# Editing an antibody against a Nocardia IclR-type helix-turn-helix protein

The target, an HTH iclR-type domain-containing protein from Nocardia donostiensis (possibly one domain of it): MAASISIDTRGPIQPPASCIGRVAGVVEAIRGRDAAVTLTDIADRTGLPRSTVHRMLEQMVTVGWVRRRGLRYVIGPALQ

The starting antibody Fv: VH: EVKLVESGPELKKPGETVKISCKASGFTFTDYDINWVKQAPGKGLKWMGWIYADDGETTYADDFKGRFAFSLETSASTAYLQINNLKNEDTATYFCARDYTPAIPFAYWGQGTTLTVSS VL: DIVMTQAPATLSVTPGDRVSLSCRASQSIEDLLYWYQQKSHESPRLLLKYASEPLSGIPSRFSGSGSGSDFTLTINSVEPEDVGMYYCQNVWSDTITFGGGTKLEIK

The two are predicted to dock like this:
């Protein structure tokens, strides 16, 4: 499902991390390594729940930002 | 359409070697892993490992390190499972499977190859 | 090493019954669980991803629930064609593990 742009403006004192910020964190967790990284590595590096990371990676693979290799990930051609 | 077609049934004796093929079509073979899964008669599914079709990198599950080897014939879009020094416990159906994108492992399966190992 | 435990090993049911199949993970795996159906002499078919999300073409009588370590596949009104093995699979770990399976059969 496409991410909803935040419509909830109910007076946040601390706004949630942006969707773009979370995507950037996942990309940096992969790009900062010389070797392909696992779901575990990305989740640990980003501090995001594994299910969140897994769903984000699913979308990134679809658009070519990340490439899956077995149970590991590398930066895909669309971001090189 | 994505298809994985495995070789036919095998009847073998202990100590022999078998080589099972998995021919792929309908997708860019070198973009995906091919996974192998064992199912002993009346038993559940057991993941054996994968081979990446681009460069042949492999990972084997612990129980399948040793007598089991994955290989490729990229020009024929074909993955192979070889089992050496066959044992009676190798009697099983062996499936090849391709990861699904986005994020669903094992969305596409071969029909399975039945291997019977008996004296 | 995440162990996936399925129960019961066998369910014998009458068509029209509502049945529930249990899958338990040895630790929390959030919703990173997939369900498969395997009919006799066929390869497995993926039914649900992320514990509860059906794939296209899966009959609406199949539904999934659970998060964390306890998961349930429900068949709201069993049909004779539903006979087969049902497996859960975690996608949490960097290795792939399946549950031992539940056999669904008709009395």
């Amino acid at each position: 499902m496409a991410a909803s742009i935040s419509i909830d403006t109910r007076g946040p004192i601390q706004p949630p991390a942006s969707c773009i910020g979370r995507v950037a964190g996942v990309v940096e967790a992969i790009r900062g390594r010389d070797a392909a990284v696992t779901l575990t590595d990305i989740a640990d590096r980003t501090g995001l729940p594994r299910s969140t990371v897994h769903r984000m990676l699913e979308q990134m693979v679809t658009v070519g930002w990340v490439r899956r290799r077995g149970l590991r990930y590398v930066i895909g051609p669309a971001l090189q | 359409e994505v298809k994985l077609v495995e070789s036919g049934p095998e009847l073998k004796k202990p100590g022999e070697t078998v080589k099972i093929s998995c021919k792929a079509s309908g997708f860019t073979f070198t973009d995906y892993d091919i996974n192998w899964v064992k199912q002993a008669p009346g038993k559940g599914l057991k993941w054996m490992g994968w081979i990446y079709a681009d460069d042949g990198e492999t990972t084997y599950a612990d129980d399948f390190k040793g007598r089991f080897a994955f290989s490729l014939e990229t020009s024929a879009s074909t993955a192979y499972l070889q089992i050496n020094n066959l044992k009676n416990e190798d009697t099983a159906t062996y499936f090849c499977a391709r990861d699904y994108t986005p994020a669903i492992p094992f969305a596409y399966w071969g029909q399975g190859t039945t291997l019977t190992v008996s004296s | 090493d995440i162990v996936m435990t399925q129960a019961p090993a066998t369910l014998s049911v009458t068509p029209g019954d509502r049945v529930s199949l249990s899958c338990r993970a040895s630790q929390s795996i959030e919703d990173l669980l997939y369900w498969y159906q395997q009919k006799s002499h066929e390869s497995p078919r993926l039914l649900l991803k992320y514990a509860s999300e059906p794939l296209s073409g899966i009959p609406s009588r199949f539904s999934g629930s659970g998060s964390g370590s306890d998961f349930t596949l429900t068949i709201n009104s069993v049909e004779p064609e539903d006979v087969g093995m049902y497996y859960c699979q975690n996608v949490w770990s960097d290795t792939i593990t399946f549950g031992g399976g539940t056999k669904l059969e008709i009395k």

The site combined a helical face, including target T40, R50, S51, H54, R55 and E58, with an arginine-rich stretch of strands and loop from R67 to R72. The light chain covered most of the helical face, while the heavy chain mainly met R68, R69 and G70. All structures and binding effects here came from computation, not experiment.

Numbering runs sequentially along each chain rather than following an antibody scheme. Each mutant was compared with its parent, the best design at that point.

## The target loop and the helical face

The first mutant combined heavy-chain D33M with light-chain Y34R/D94N. Heavy-chain D33 had hydrogen-bonded to the backbone of target G70. Light-chain Y34 had grazed target H54, and light-chain D94 had rested against target T38 and hydrogen-bonded to T40. The mutant ranked far lower and could not be placed reliably on the target. Disturbed hydrogen bonds may have contributed, but no single edit could be blamed.

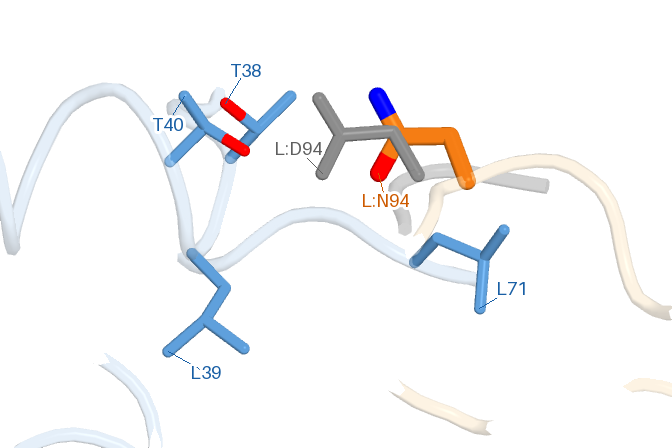
Light-chain D94N, with the old side chain gray, the new one orange, and target T38, L39, T40 and L71 blue. Each close-up shows one of several predicted models, with close polar atoms joined by dashes; some don't hold up in repeat predictions, and the text doesn't count them.

Heavy-chain T101V came with light-chain L32H/I96F. The threonine had brushed target T62, the leucine had nestled against R50, S51 and H54, and the isoleucine had met L71. Predicted affinity was far lower. The modelled complex was too uncertain to show why.

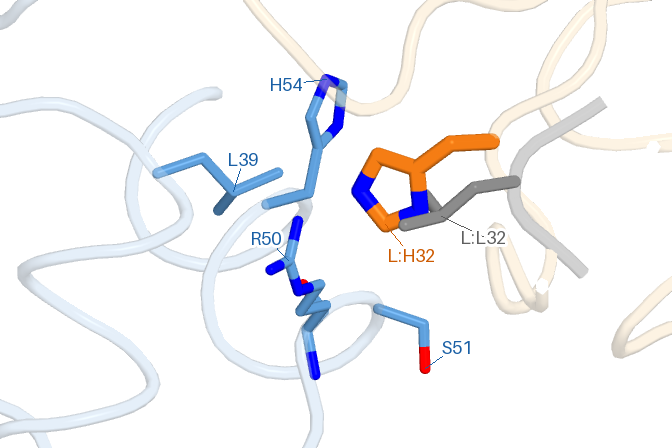
Light-chain L32H, overlaid on the parent's pose, near target R50, S51 and H54.

Light-chain L32S changed only the leucine lying against target R50, S51 and H54. It was predicted to be strongly deleterious. No dependable binding geometry emerged, but serine probably offered too little nonpolar surface to replace leucine against the helix.

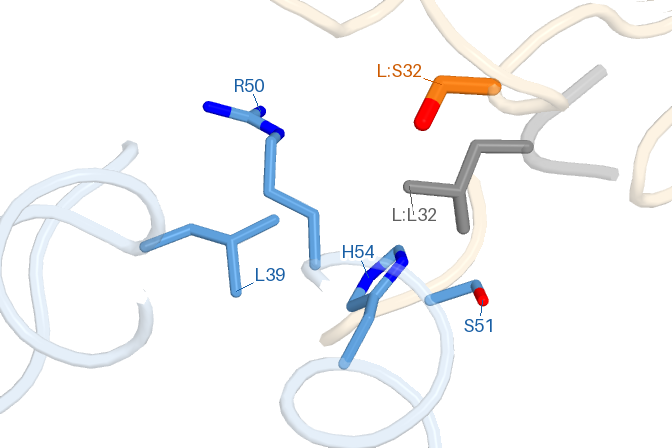
Light-chain L32S beside target L39, R50, S51 and H54.

Light-chain Y50K replaced a tyrosine that lay against target H54 and R55 and hydrogen-bonded to H54 and E58. The edit was predicted to diminish binding sharply, and the antibody's placement became uncertain. Lysine might have paired with E58, but losing the ring and adding positive charge near R55 plausibly mattered more.

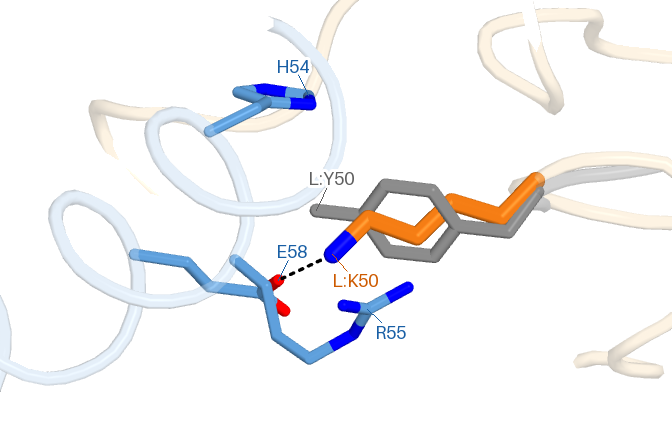
Light-chain Y50K with target H54, R55 and E58.

## The heavy-chain loops and their light-chain partners

Heavy-chain Y100D altered a CDR-H3 residue with no lasting target contact. This mutant ranked higher and became the parent. The aspartate made no lasting contact either, but light-chain V91 now leaned on target H54, suggesting an indirect effect on how the loops sat.

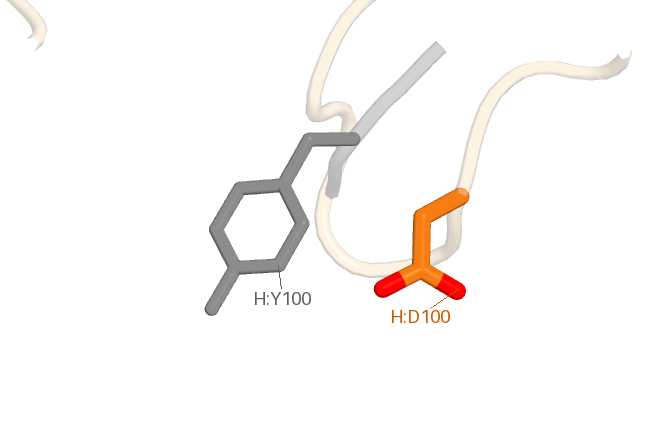
Heavy-chain Y100D, with no target residue near enough to be drawn.

Heavy-chain D33N and light-chain V91L changed, respectively, the hydrogen-bond partner of target G70 and the valine against H54. The pair was predicted to be neutral and was not kept. Asparagine preserved the backbone bond and lay against target R69 and G70, while leucine only skimmed L39, H54 and L71. Heavy-chain P102 gained contacts with target H54 and R68, so gains and losses may have cancelled.

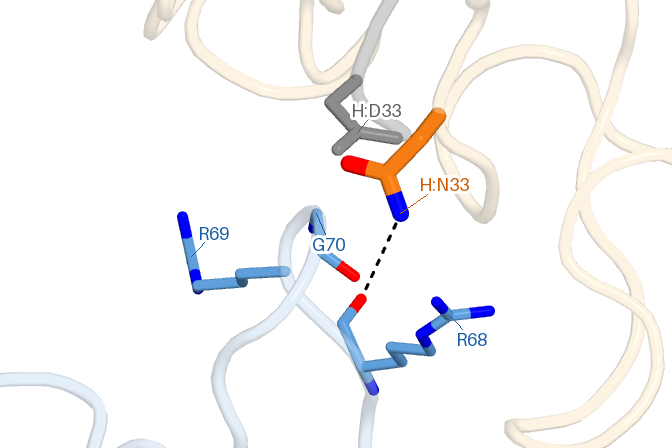
Heavy-chain D33N near target R68, R69 and G70.

Heavy-chain Y52E, replacing a ring against target R69, was paired with light-chain L32F at the leucine against R50, S51 and H54. The mutant ranked far lower, leaving no trustworthy complex to inspect. Phenylalanine may have crowded the helix, or glutamate may have been a poor substitute for a ring beside arginine.

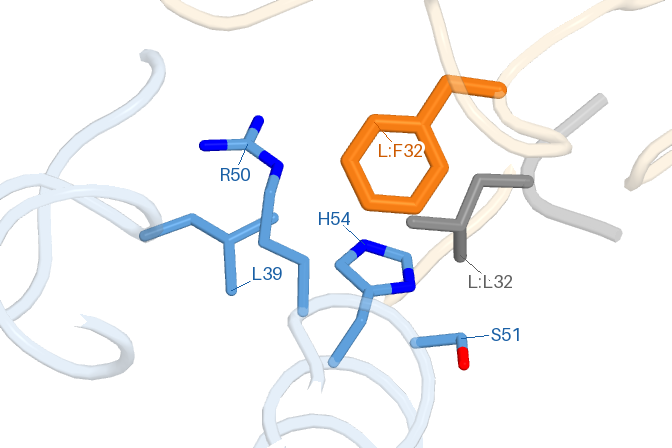
Light-chain L32F beside target L39, R50, S51 and H54.

Heavy-chain W50Y and light-chain I96V shrank the side chains touching target G70 and L71, respectively. Together they were predicted to boost binding, and both were carried forward. Tyrosine still met G70, valine touched L71 only lightly, and heavy-chain W47 gained contact with L71. The smaller residues perhaps let the target loop settle more comfortably.

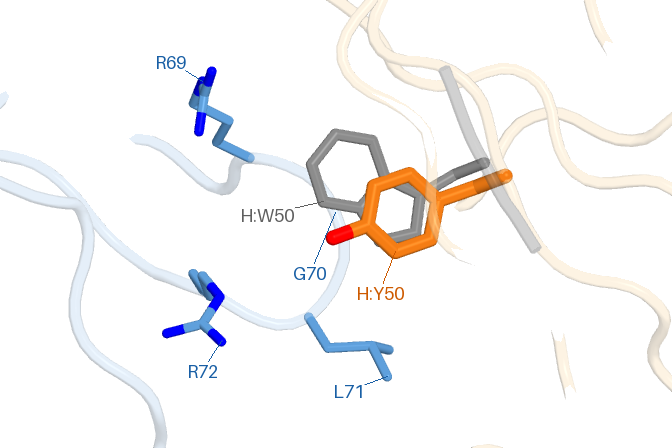
Heavy-chain W50Y with target R69, G70, L71 and R72.

## The light-chain loops around target H54

Light-chain V91F/W92D/S93D rewrote part of CDR-L3. The valine had contacted target H54, the tryptophan had lain against R50 and bonded to it through its own backbone, and the serine had grazed R50. Predicted affinity was higher, making this mutant the parent.

Light-chain F91 now spanned target L39, H54 and L71, while light-chain D92 made only glancing contacts. Light-chain D93 met target T38, hydrogen-bonded to the backbone and side chain of T40, and formed a salt bridge with R50. Other contacts shifted too, including loss of the one between heavy-chain W47 and target L71. Fuller packing and new polar bonds probably outweighed the losses, though the edits were not tested separately.

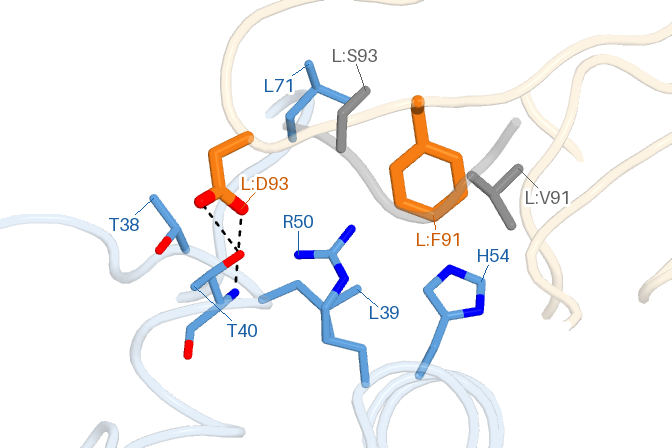
Light-chain V91F/S93D near target T38, L39, T40, R50, H54 and L71, with the earlier binder overlaid on the new pose.

Light-chain Y50W enlarged the ring that lay against target H54 and R55 and hydrogen-bonded to H54 and E58. It ranked lower. Tryptophan retained the packing and the H54 bond but no longer hydrogen-bonded to E58, which also lost contact with heavy-chain A103. A poorer fit around E58 was the likely cost, despite a new bond from light-chain Y34 to target H54.

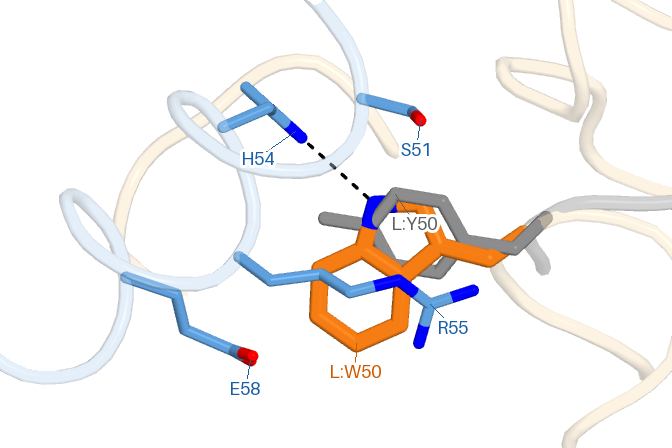
Light-chain Y50W beside target S51, H54, R55 and E58.

Heavy-chain D31E/E57Q accompanied light-chain L32A. The acids had formed salt bridges with target R67 and R69, respectively, and the leucine had covered R50, S51 and H54. The combination was predicted to be strongly deleterious. These bridges and the leucine's contacts disappeared, and light-chain E30 lost its hold on target P49 and R50. The damage was probably shared between the chains.

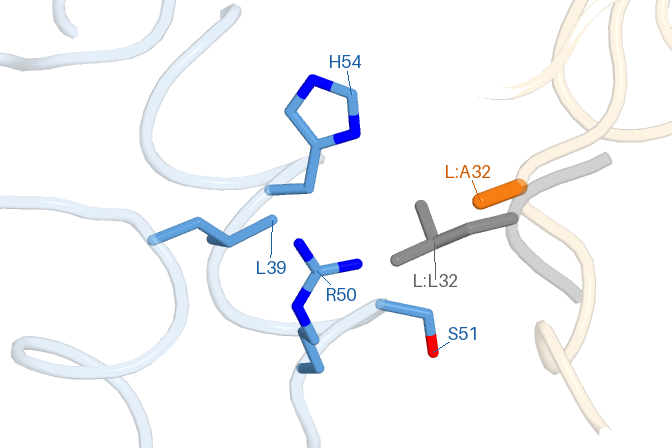
Light-chain L32A with target L39, R50, S51 and H54.

## The antibody's inner positions and charged contacts

Heavy-chain I34M/D100A/F106E changed residues that had no consistent contact with the target. The set was predicted to be beneficial and became the parent. Alanine just reached target L71, the other new residues made no stable contact, and heavy-chain D99 stopped resting against target R68. These contacts did not explain the gain.

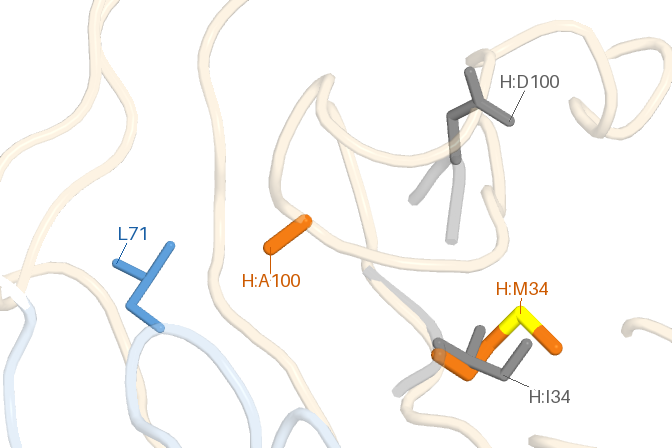
Heavy-chain I34M/D100A and target L71, with the earlier binder overlaid on the new pose.

Heavy-chain D55L and light-chain D92V/D94I exchanged acids for hydrophobic residues. In that order, the aspartates had formed a salt bridge with target R69, brushed R50 and L71, and formed a salt bridge with R72. Predicted affinity was much lower. The replacements made only faint contacts, and light-chain D93 lost its contact with target T38 and its bond to the T40 backbone. Removing the arginines' charge partners was the likely cause.

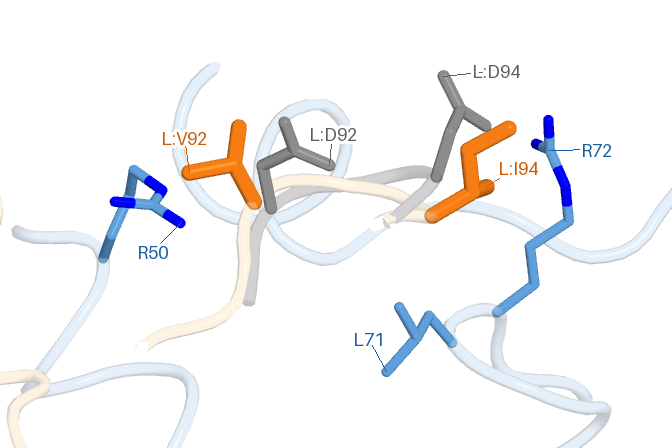
Light-chain D92V/D94I near target R50, L71 and R72.

Heavy-chain D54E lengthened an acid paired with target R69, while light-chain D93Y replaced the aspartate that touched target T38 and hydrogen-bonded to T40. This mutant ranked far lower. Glutamate switched its salt bridge to target R67, and tyrosine lay against T38 and T40 without hydrogen bonds. Either change could have been responsible.

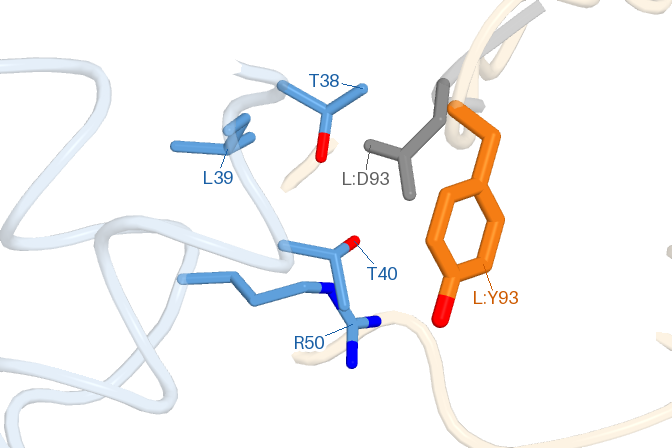
Light-chain D93Y beside target T38, L39, T40 and R50.

Heavy-chain D33E, at the residue bonded to the target G70 backbone, came with light-chain K49R, at a framework position that by then lacked stable target contact. The pair was predicted to diminish binding. Glutamate formed a salt bridge with target R68, arginine formed one with E58, and heavy-chain Y50 bonded to the target L71 backbone. The G70 hydrogen bond was lost, however, and may have been worth more than these additions.

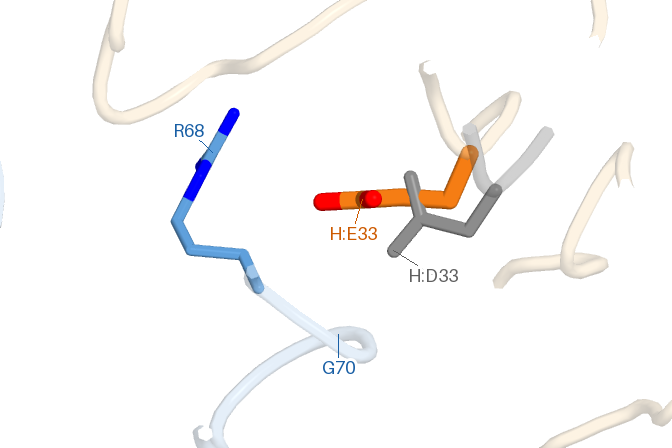
Heavy-chain D33E with target R68 and G70.

## The whole interface

The best design was the parent established by heavy-chain I34M/D100A/F106E, and it ranked far higher than the start. Relative to the starting sequence, it carried heavy-chain I34M/W50Y/Y100A/F106E and light-chain V91F/W92D/S93D/I96V.

Its sequence: VH: EVKLVESGPELKKPGETVKISCKASGFTFTDYDMNWVKQAPGKGLKWMGYIYADDGETTYADDFKGRFAFSLETSASTAYLQINNLKNEDTATYFCARDATPAIPEAYWGQGTTLTVSS VL: DIVMTQAPATLSVTPGDRVSLSCRASQSIEDLLYWYQQKSHESPRLLLKYASEPLSGIPSRFSGSGSGSDFTLTINSVEPEDVGMYYCQNFDDDTVTFGGGTKLEIK

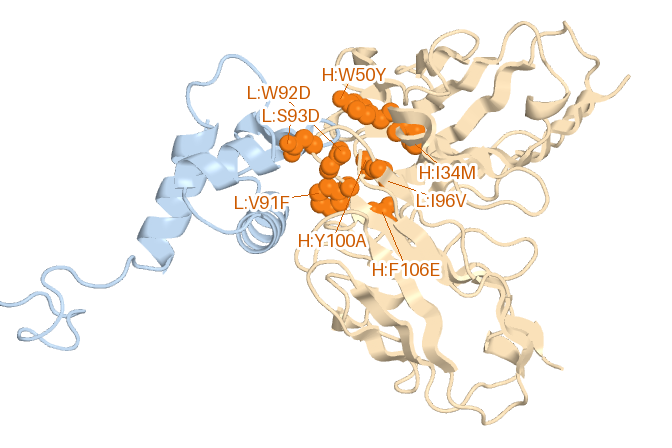
The final complex, with the target pale blue, the binder pale orange, and side chains that differ from the start as orange spheres.

On the target's helical face, the predictions favored closely fitted side chains around H54: leucine at light-chain 32, tyrosine at light-chain 50 and, within a combined edit, phenylalanine at light-chain 91. Along the target's R69 to L71 stretch, they favored heavy-chain Y50 and Y52 with a small light-chain V96, though these were only varied alongside other positions.

Elsewhere they favored acids. Heavy-chain D31 paired with target R67, and heavy-chain D54, D55 and E57 with target R69. Light-chain D31 and E53 met target R55, and light-chain D94 met target R72. Short hydrogen-bonding side chains suited heavy-chain 33, facing the target G70 backbone, and light-chain 93, facing target T40.

The predictions argued against replacing light-chain L32 or Y50, since every mutant that did so ranked lower, and against trading the interface acids for hydrophobic residues. Even lengthening an aspartate to glutamate appeared only in lower-ranked mutants, suggesting that this target rewarded the placement of a charge as well as its sign.